Scientist: An arginine at the start of a helix stands out in this site on a nucleotidyltransferase domain-containing protein from a Candidatus Bathyarchaeota archaeon.

The target is: MLPKEKLSEVAREKIQDFLRQVEKLEPKLIILFGSHARGDFTEESDIDICVVAENLPENLFERRSLSGLYRVTNLRAIGYLPEELLEELERPNLFLYDVLEEGIVIHADRNFLEKVIKRKEENKKKFGLIKEHGGWRITRDVRENNTRPI

The starting antibody Fv is: VH: EVQLVESGGGLVQPGRSLRLSCTASGFSFMLAEMSWVRQAPGKGLEWVAEIERKSNSYHTEYAESVKGRFTISRDDSKSIVYLQMNSLRTEDTALYYCTRDNTWGQRLGQSINWQFDVWGKGTTVTVSS VL: DIQMTQSPSSVSASVGDRVTITCRASQSISSYLNWYQQKPGKAPKLLIYAASSLQSGVPSRFSGSGSGTDFTLTISSLQPEDFASYFCQQAYSLPYTFGGGTKVEME

Folding the sequences together gives this model.
């Protein structure tokens, strides 16, 4: 069930069509992000979907342009392998942090989602990531601690 | 329209077996986790069993009261969940509901909670001599 | 297993009354608690998830609060369609367990 805060009927139908196409990939996570997740979309806005699955193409360009293989008009899809997603969270990949802060769950494997959220929240603290309007700021300095345990 | 329709209930004697079916429609069944929840006459709700999706090897969990006697299974090609109930006892008498366990539509920046968001109408199992 | 203790078991109330139902977990379940409404002869219907989040289509007179072990469902002004049984359910760990229910009936 899509959020009631005004995805259009057309957007809901397109997302359902996409889900039918990708269910055979056995995805661990499907996330709606971008303007439709934020609620500031127009009828001209593309639907942005992130798919996490093991059965995605090994070719990086193919999985980052997943909507080239699973086509729905005005829907853009980007794919990550499960371990690839977790590894990218160890870096300040600000695009991915946007997806995981603003995103709405469409489909989730319980155990994988819990691992993703834990890793995201831990690393937000580690990097001191602060979400600002239109971007992120990295605030955590590495401080040398001159006090040593005695 | 999202629907769950249970069938296979009936009157059986103690020690006998019964198989419940739940037919799902209106959603991507292959991607869903499914449960059975029962309600004895005039009583509260009791979770009975859960089956995970294929990507989690169809992992199953059972309430202690039914473990070893009941088996949950699914057929993704038909969008059906089954509950095989063996060695039935009078205390298994209940209305059996099929449910979907879901987190769909929740924002990732918040705590994520699984809930039974879709229920069938239930099918009645009566175990008596 | 996490036991859910729900009180009262029943309450007699009139239309317009404020009704409060409580649910206590035998251990902390953070905010992983759901509330369901069940009318006679009908399947349960999800009202509130994650202790305080209103399910789509549920009237705003329903609210939930609490975390840890103590949780409350409140109906701010009872309506005729609200006479039903209400159940809490912890979603913290398997086995999922329900409270014993609260029957809200017409005075």
């Amino acid at each position: 069930m899509l959020p009631k805060e005004k995805l259009s009927e057309v957007a809901r139908e397109k997302i359902q069509d996409f889900l039918r196409q990708v269910e055979k990939l056995e995805p661990k996570l499907i996330i709606l992000f971008g303007s439709h997740a934020r609620g500031d979309f127009t009828e001209e806005s593309d639907i942005d979907i992130c798919v996490v699955a093991e059965n995605l193409p090994e070719n990086l360009f193919e999985r980052r342009s997943l909507s080239g293989l699973y086509r729905v008009t005005n829907l853009r899809a980007i794919g990550y392998l499960p371990e690839e997603l977790l590894e990218e969270l160890e870096r300040p990949n600000l695009f991915l942090y946007d997806v995981l802060e603003e995103g709405i769950v469409i489909h989730a494997d319980r155990n994988f989602l819990e691992k993703v959220i834990k890793r995201k929240e831990e690393n937000k603290k580690k990097f001191g990531l602060i979400k600002e309007h239109g971007g992120w700021r990295i605030t955590r300095d590495v401080r040398e601690n001159n006090t040593r345990p005695i | 329209e999202v629907q769950l329709v249970e069938s296979g209930g009936g009157l059986v004697q103690p020690g006998r077996s019964l198989r419940l079916s739940c037919t799902a429609s209106g959603f991507s069944f292959m991607l869903a986790e499914m449960s059975w929840v029962r309600q004895a006459p005039g009583k509260g709700l009791e979770w009975v069993a859960e089956i995970e999706r294929k990507s989690n090897s169809y992992h199953t969990e059972y309430a202690e009261s039914v473990k070893g006697r009941f088996t949950i299974s699914r057929d993704d090609s038909k969008s059906i969940v089954y509950l095989q109930m063996n060695s039935l006892r009078t205390e298994d008498t209940a209305l059996y509901y099929c449910t979907r366990d879901n987190t769909w539509g929740q924002r990732l920046g918040q705590s994520i909670n699984w809930q039974f968001d879709v229920w069938g109408k239930g099918t009645t199992v009566t175990v008596s001599s | 297993d996490i036991q859910m203790t729900q009180s009262p078991s029943s309450v007699s109330a009139s239309v317009g009354d404020r009704v409060t139902i409580t649910c206590r977990a035998s251990q902390s379940i953070s905010s992983y608690l759901n509330w369901y409404q069940q009318k006679p002869g009908k399947a349960p219907k999800l009202l509130i998830y994650a202790a305080s989040s209103l399910q789509s289509g549920v009237p705003s007179r329903f609210s939930g609060s609490g975390s840890g072990t103590d949780f409350t469902l409140t109906i701010s002004s009872l309506q005729p369609e609200d006479f039903a049984s209400y159940f809490c359910q912890q979603a913290y760990s398997l086995p999922y367990t329900f409270g014993g229910g609260t029957k809200v009936e017409m005075e």

Numbering runs sequentially along each chain. How do the heavy chain (HC) and light chain (LC) meet that arginine?

Colleague: Target R110 forms salt bridges with HC E33, E50 and D101, lies against HC W114 and hydrogen-bonds to LC Y96. Nearby, CDR-H3 pairs with the target backbone at G103 and V105. These structures and all the outcomes are predictions, with no measured affinities behind them.

Scientist: What happens with HC S28->W/L31->R, in CDR-H1?

Colleague: Predicted binding is far weaker, so the start remains the working design. HC S28 only grazes target L19 and E23, while HC L31 rests against target E23, P27 and H107. The candidate has no reliable pose. Added bulk or charge may be responsible, but the mutations' effects cannot be separated.

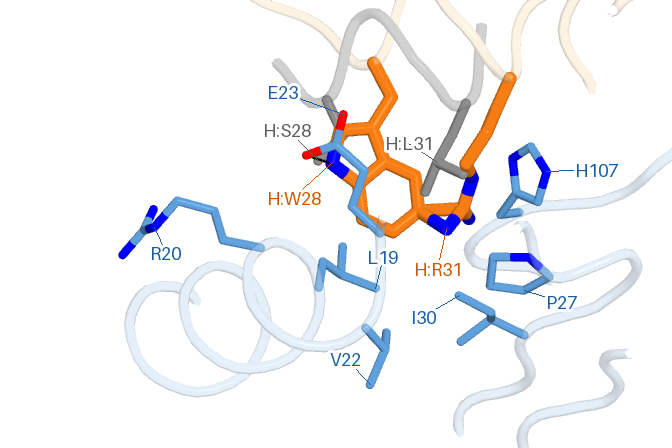
HC S28->W/L31->R, with old side chains in gray, new ones in orange, and target residues including L19, E23, P27 and H107 in blue. Each close-up shows one of several predicted models, with close polar atoms joined by dashes; a bond that most other predictions lack is treated as absent in the text.

Scientist: And HC W114->V, in CDR-H3?

Colleague: It is predicted to destabilize the complex greatly and is dropped. The tryptophan lies against target R110, whereas valine yields no dependable placement. An aromatic face suits arginine's flat, charged end, and valine probably cannot replace it.

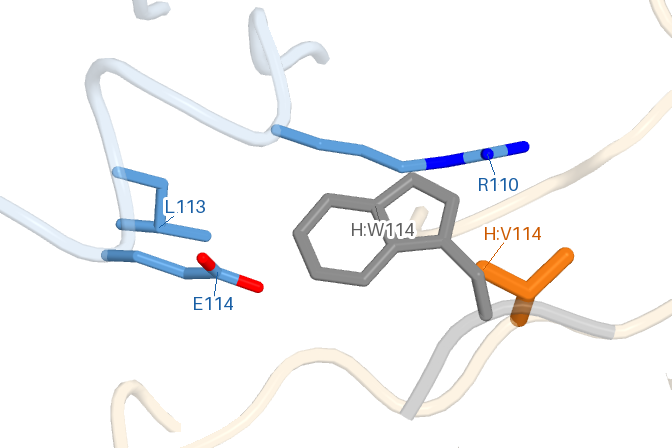
HC W114->V beside target R110, L113 and E114.

Scientist: What about HC L31->I?

Colleague: This candidate is predicted to bind more tightly and becomes the working design. Isoleucine still touches target P27 and H107, trades E23 for E26, and loses the backbone hydrogen bond to H107. Hydrogen bonds appear from HC E52 to target N111 and from HC R53 to the target E26 backbone. Meanwhile, HC K54 loses its salt bridge with target E26, and HC I112 leaves target I117. The different branching may seat the loops more favorably overall.

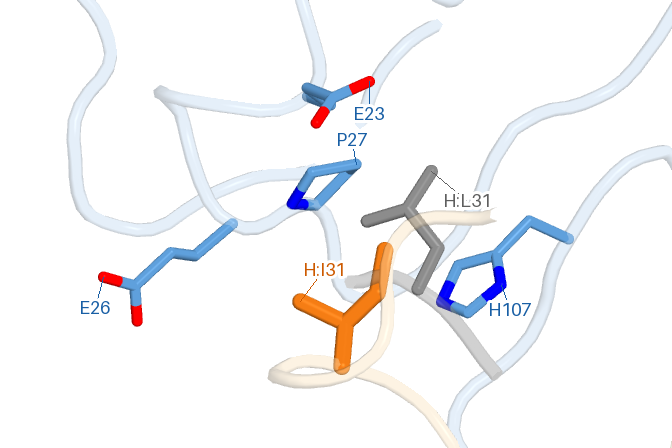
HC L31->I with target E23, E26, P27 and H107.

Scientist: How does HC G109->W/LC Y96->D fare, in CDR-H3 and CDR-L3?

Colleague: It ranks far lower and is set aside. Beforehand, the HC G109 backbone hydrogen-bonds to target K120, and LC Y96 to target R110; afterward, the pose is uncertain. Tryptophan may crowd the loop, or aspartate may be too short to reach the arginine despite its complementary charge.

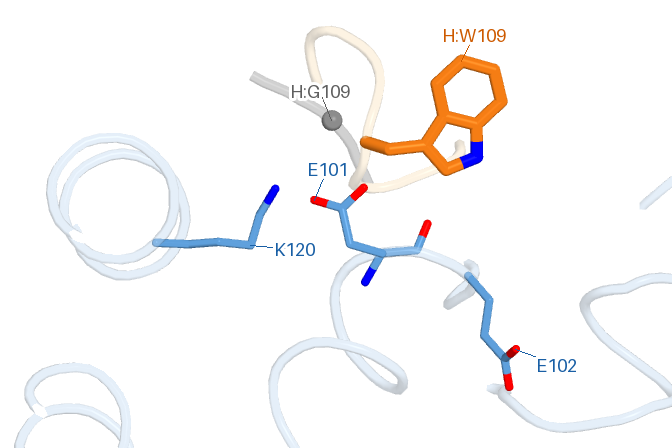
HC G109->W near target E101, E102 and K120.

Scientist: What comes of HC W104->L/G105->I, in CDR-H3?

Colleague: Predicted binding is sharply reduced, so neither is kept. HC W104 contacts target K4 and I106, and HC G105 pairs backbone to backbone with target V105. No trustworthy pose emerges for the candidate. Isoleucine might distort that pairing, though its effect is not isolated.

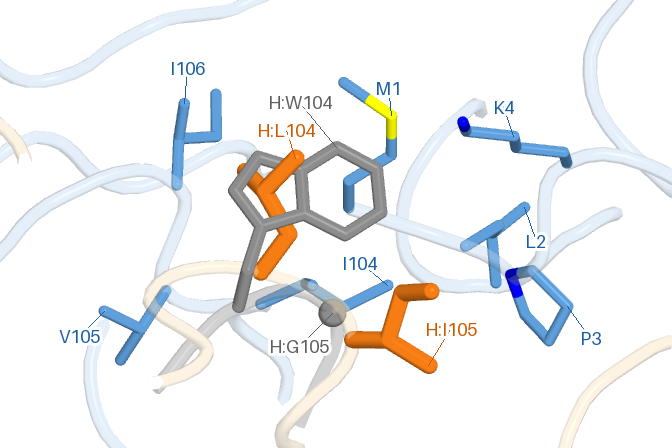
HC W104->L/G105->I with target K4, V105 and I106.

Scientist: And HC D101->Y/W104->E, in the same loop?

Colleague: Predicted binding is much stronger, and both join HC I31 in the working design. HC Y101 only brushes target R110, giving up aspartate's salt bridge, but HC E52 gains a bridge to that arginine. HC E104 keeps contact with target I106 while losing K4. HC T103 now meets target V105, HC I112 regains target I117, and HC E33 no longer sits close to the like-charged target D109. Thinning the crowded acids around the arginine may help, but neither mutation can take the credit alone.

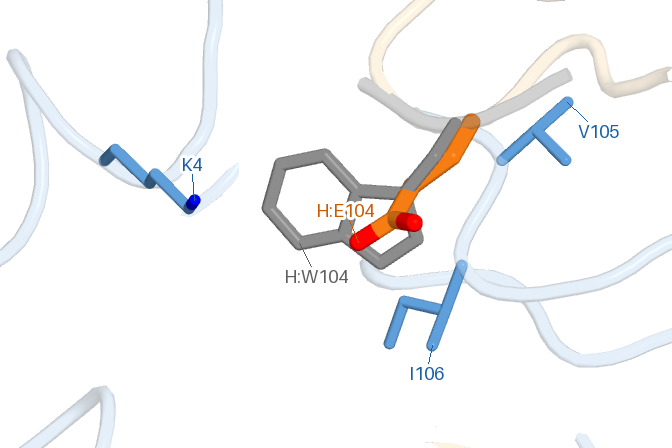
HC W104->E beside target K4, V105 and I106.

Scientist: What does HC S28->T do?

Colleague: Predicted binding is essentially unchanged, so serine stays. Both small hydroxyl side chains rest on target E23, and a new contact between HC L108 and target L113 brings no evident benefit.

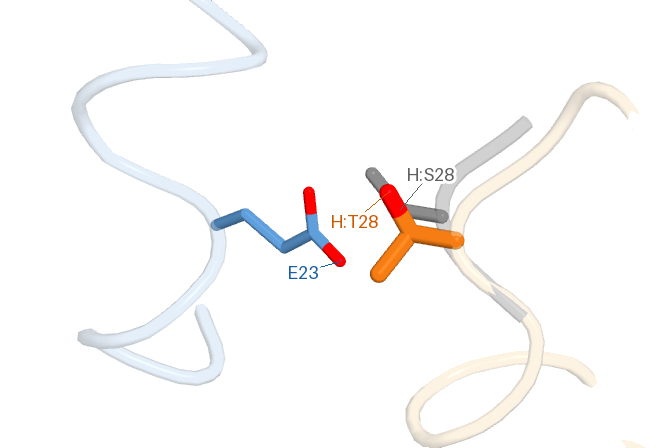
HC S28->T next to target E23.

Scientist: How about HC R53->Y/Q106->W, in CDR-H2 and CDR-H3?

Colleague: The pair is predicted to bind far more weakly and is discarded. Arginine hydrogen-bonds to the backbone of target E26 and P27; tyrosine instead touches target H107 and hydrogen-bonds to D109. Tryptophan preserves the backbone bond to target V105 and adds packing against V105 and L113. However, HC M30 and I31 leave target E26, and HC E52 loses its salt bridge with target R110. Those losses plausibly outweigh the added packing.

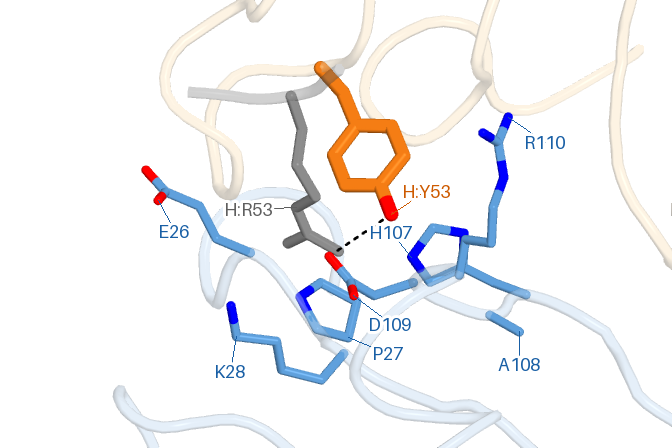
HC R53->Y among target E26, P27, H107 and D109.

Scientist: And HC R107->N/L108->I, in CDR-H3?

Colleague: It ranks about level, and the working design stands. Asparagine retains arginine's hydrogen bond to the target E102 backbone, but not its contacts with target A37 and I104. Isoleucine occupies leucine's patch of target I31, L100, G103 and V105, and also reaches L113. Preserving that hydrophobic fit may explain the tolerance.

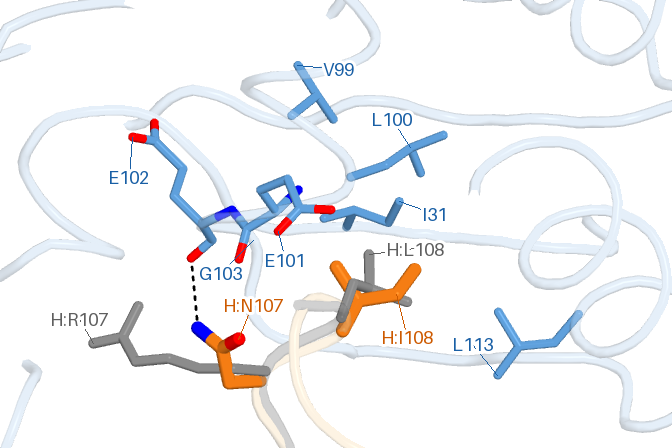
HC R107->N/L108->I with target I31, L100, E102, G103 and L113.

Scientist: What about LC Y49->W, in the framework?

Colleague: Predicted binding hardly moves, so it is not adopted. Neither ring makes lasting contact with the target, although HC I112 loses its contact with target I117.

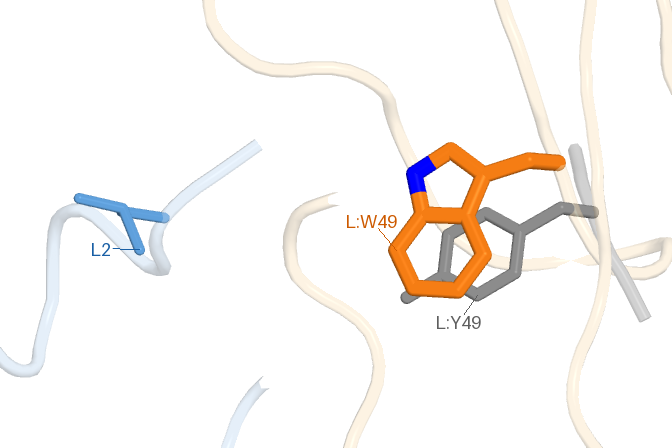
LC Y49->W with target L2.

Scientist: What happens with HC R107->T/L108->Y?

Colleague: It is predicted to destabilize the complex severely and is rejected. The original pair holds the backbone of target E102 and G103 and fills the hydrophobic patch, but the candidate cannot be placed reliably. Since asparagine is tolerated at HC 107, the bulky tyrosine is a reasonable suspect, though threonine may contribute.

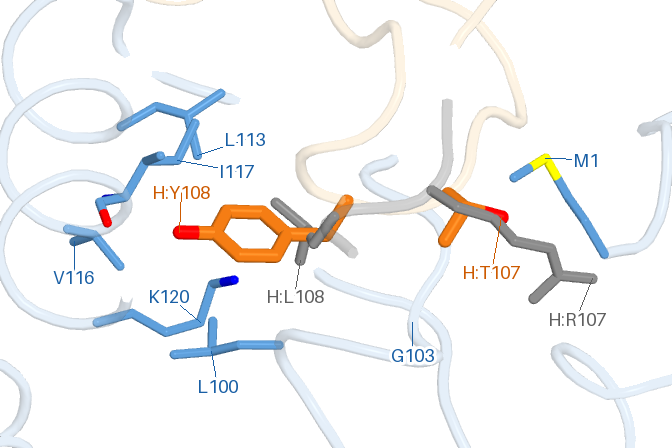
HC R107->T/L108->Y near target L100, G103, L113 and K120.

Scientist: And HC M30->N/LC Q55->W, in CDR-H1 and CDR-L2?

Colleague: The ranking is about the same, and neither is carried forward. Methionine leans on target E26, while asparagine only skims E23 and E26, suggesting that this packing is dispensable. LC 55 has no consistent target contact in either form.

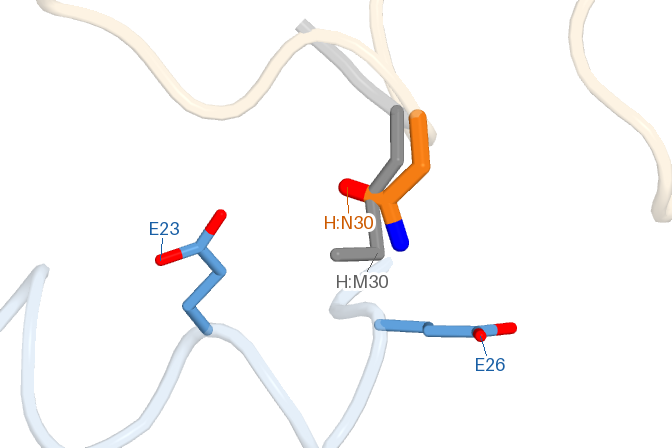
HC M30->N beside target E23 and E26.

Scientist: How does HC L108->Q fare?

Colleague: Predicted binding is far weaker, so leucine stays. It nestles against target I31, L100 and V105, whereas glutamine gives no credible pose. This single mutation suggests that the patch needs a nonpolar partner, since a buried amide would shed water with little compensation.

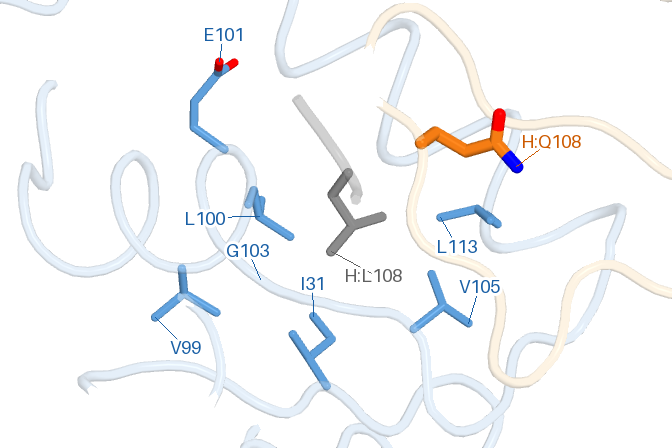
HC L108->Q laid onto the working design's pose, with target I31, L100, V105 and L113.

Scientist: What about HC S28->T/E104->I?

Colleague: Predicted binding is about unchanged, and the working design is retained. Threonine contacts target E23 as serine does. Isoleucine only grazes target V105 and I106, where glutamate rests against I106, so a negative charge at HC 104 appears unnecessary.

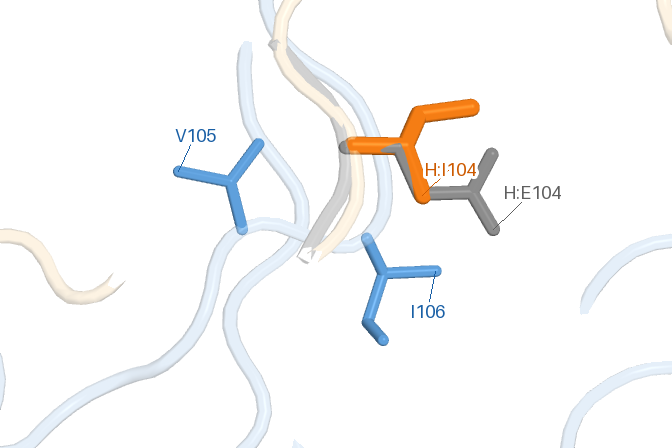
HC E104->I with target V105 and I106.

Scientist: Which design is best overall?

Colleague: The one carrying HC L31->I/D101->Y/W104->E, which is predicted to bind far more tightly than the start.

Its sequence is: VH: EVQLVESGGGLVQPGRSLRLSCTASGFSFMIAEMSWVRQAPGKGLEWVAEIERKSNSYHTEYAESVKGRFTISRDDSKSIVYLQMNSLRTEDTALYYCTRYNTEGQRLGQSINWQFDVWGKGTTVTVSS VL: DIQMTQSPSSVSASVGDRVTITCRASQSISSYLNWYQQKPGKAPKLLIYAASSLQSGVPSRFSGSGSGTDFTLTISSLQPEDFASYFCQQAYSLPYTFGGGTKVEME

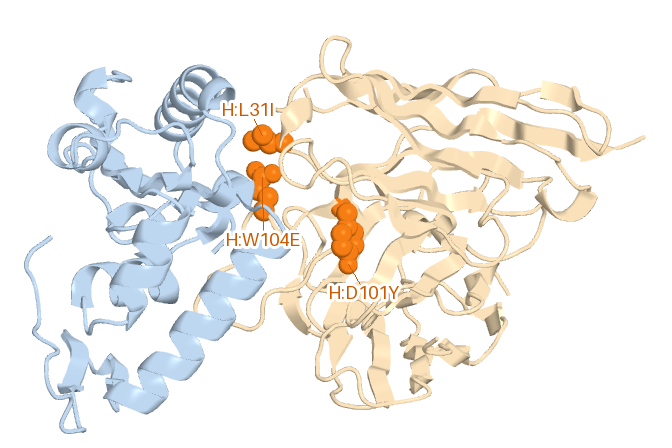
The final complex, with the target in pale blue, the binder in pale orange and the side chains of HC L31->I/D101->Y/W104->E as orange spheres.

Scientist: So what does this target want from a binder?

Colleague: The predictions favor an aromatic face at HC 114 against target R110, supported by glutamates at HC 33, 50 and 52 and tyrosine at LC 96. They favor leucine or isoleucine at HC 108 in the hydrophobic patch, isoleucine at HC 31 beside target P27 and H107, and CDR-H3 backbone pairing with target G103 and V105. HC 28, 30, 104 and 107 accept some substitutions, and HC 101 need not be acidic.

They disfavor shrinking HC 114 to valine or making HC 108 polar. More tentatively, because these mutations come in pairs, they argue against arginine at HC 31, replacing HC R53, and putting bulky residues in place of HC G105 or G109.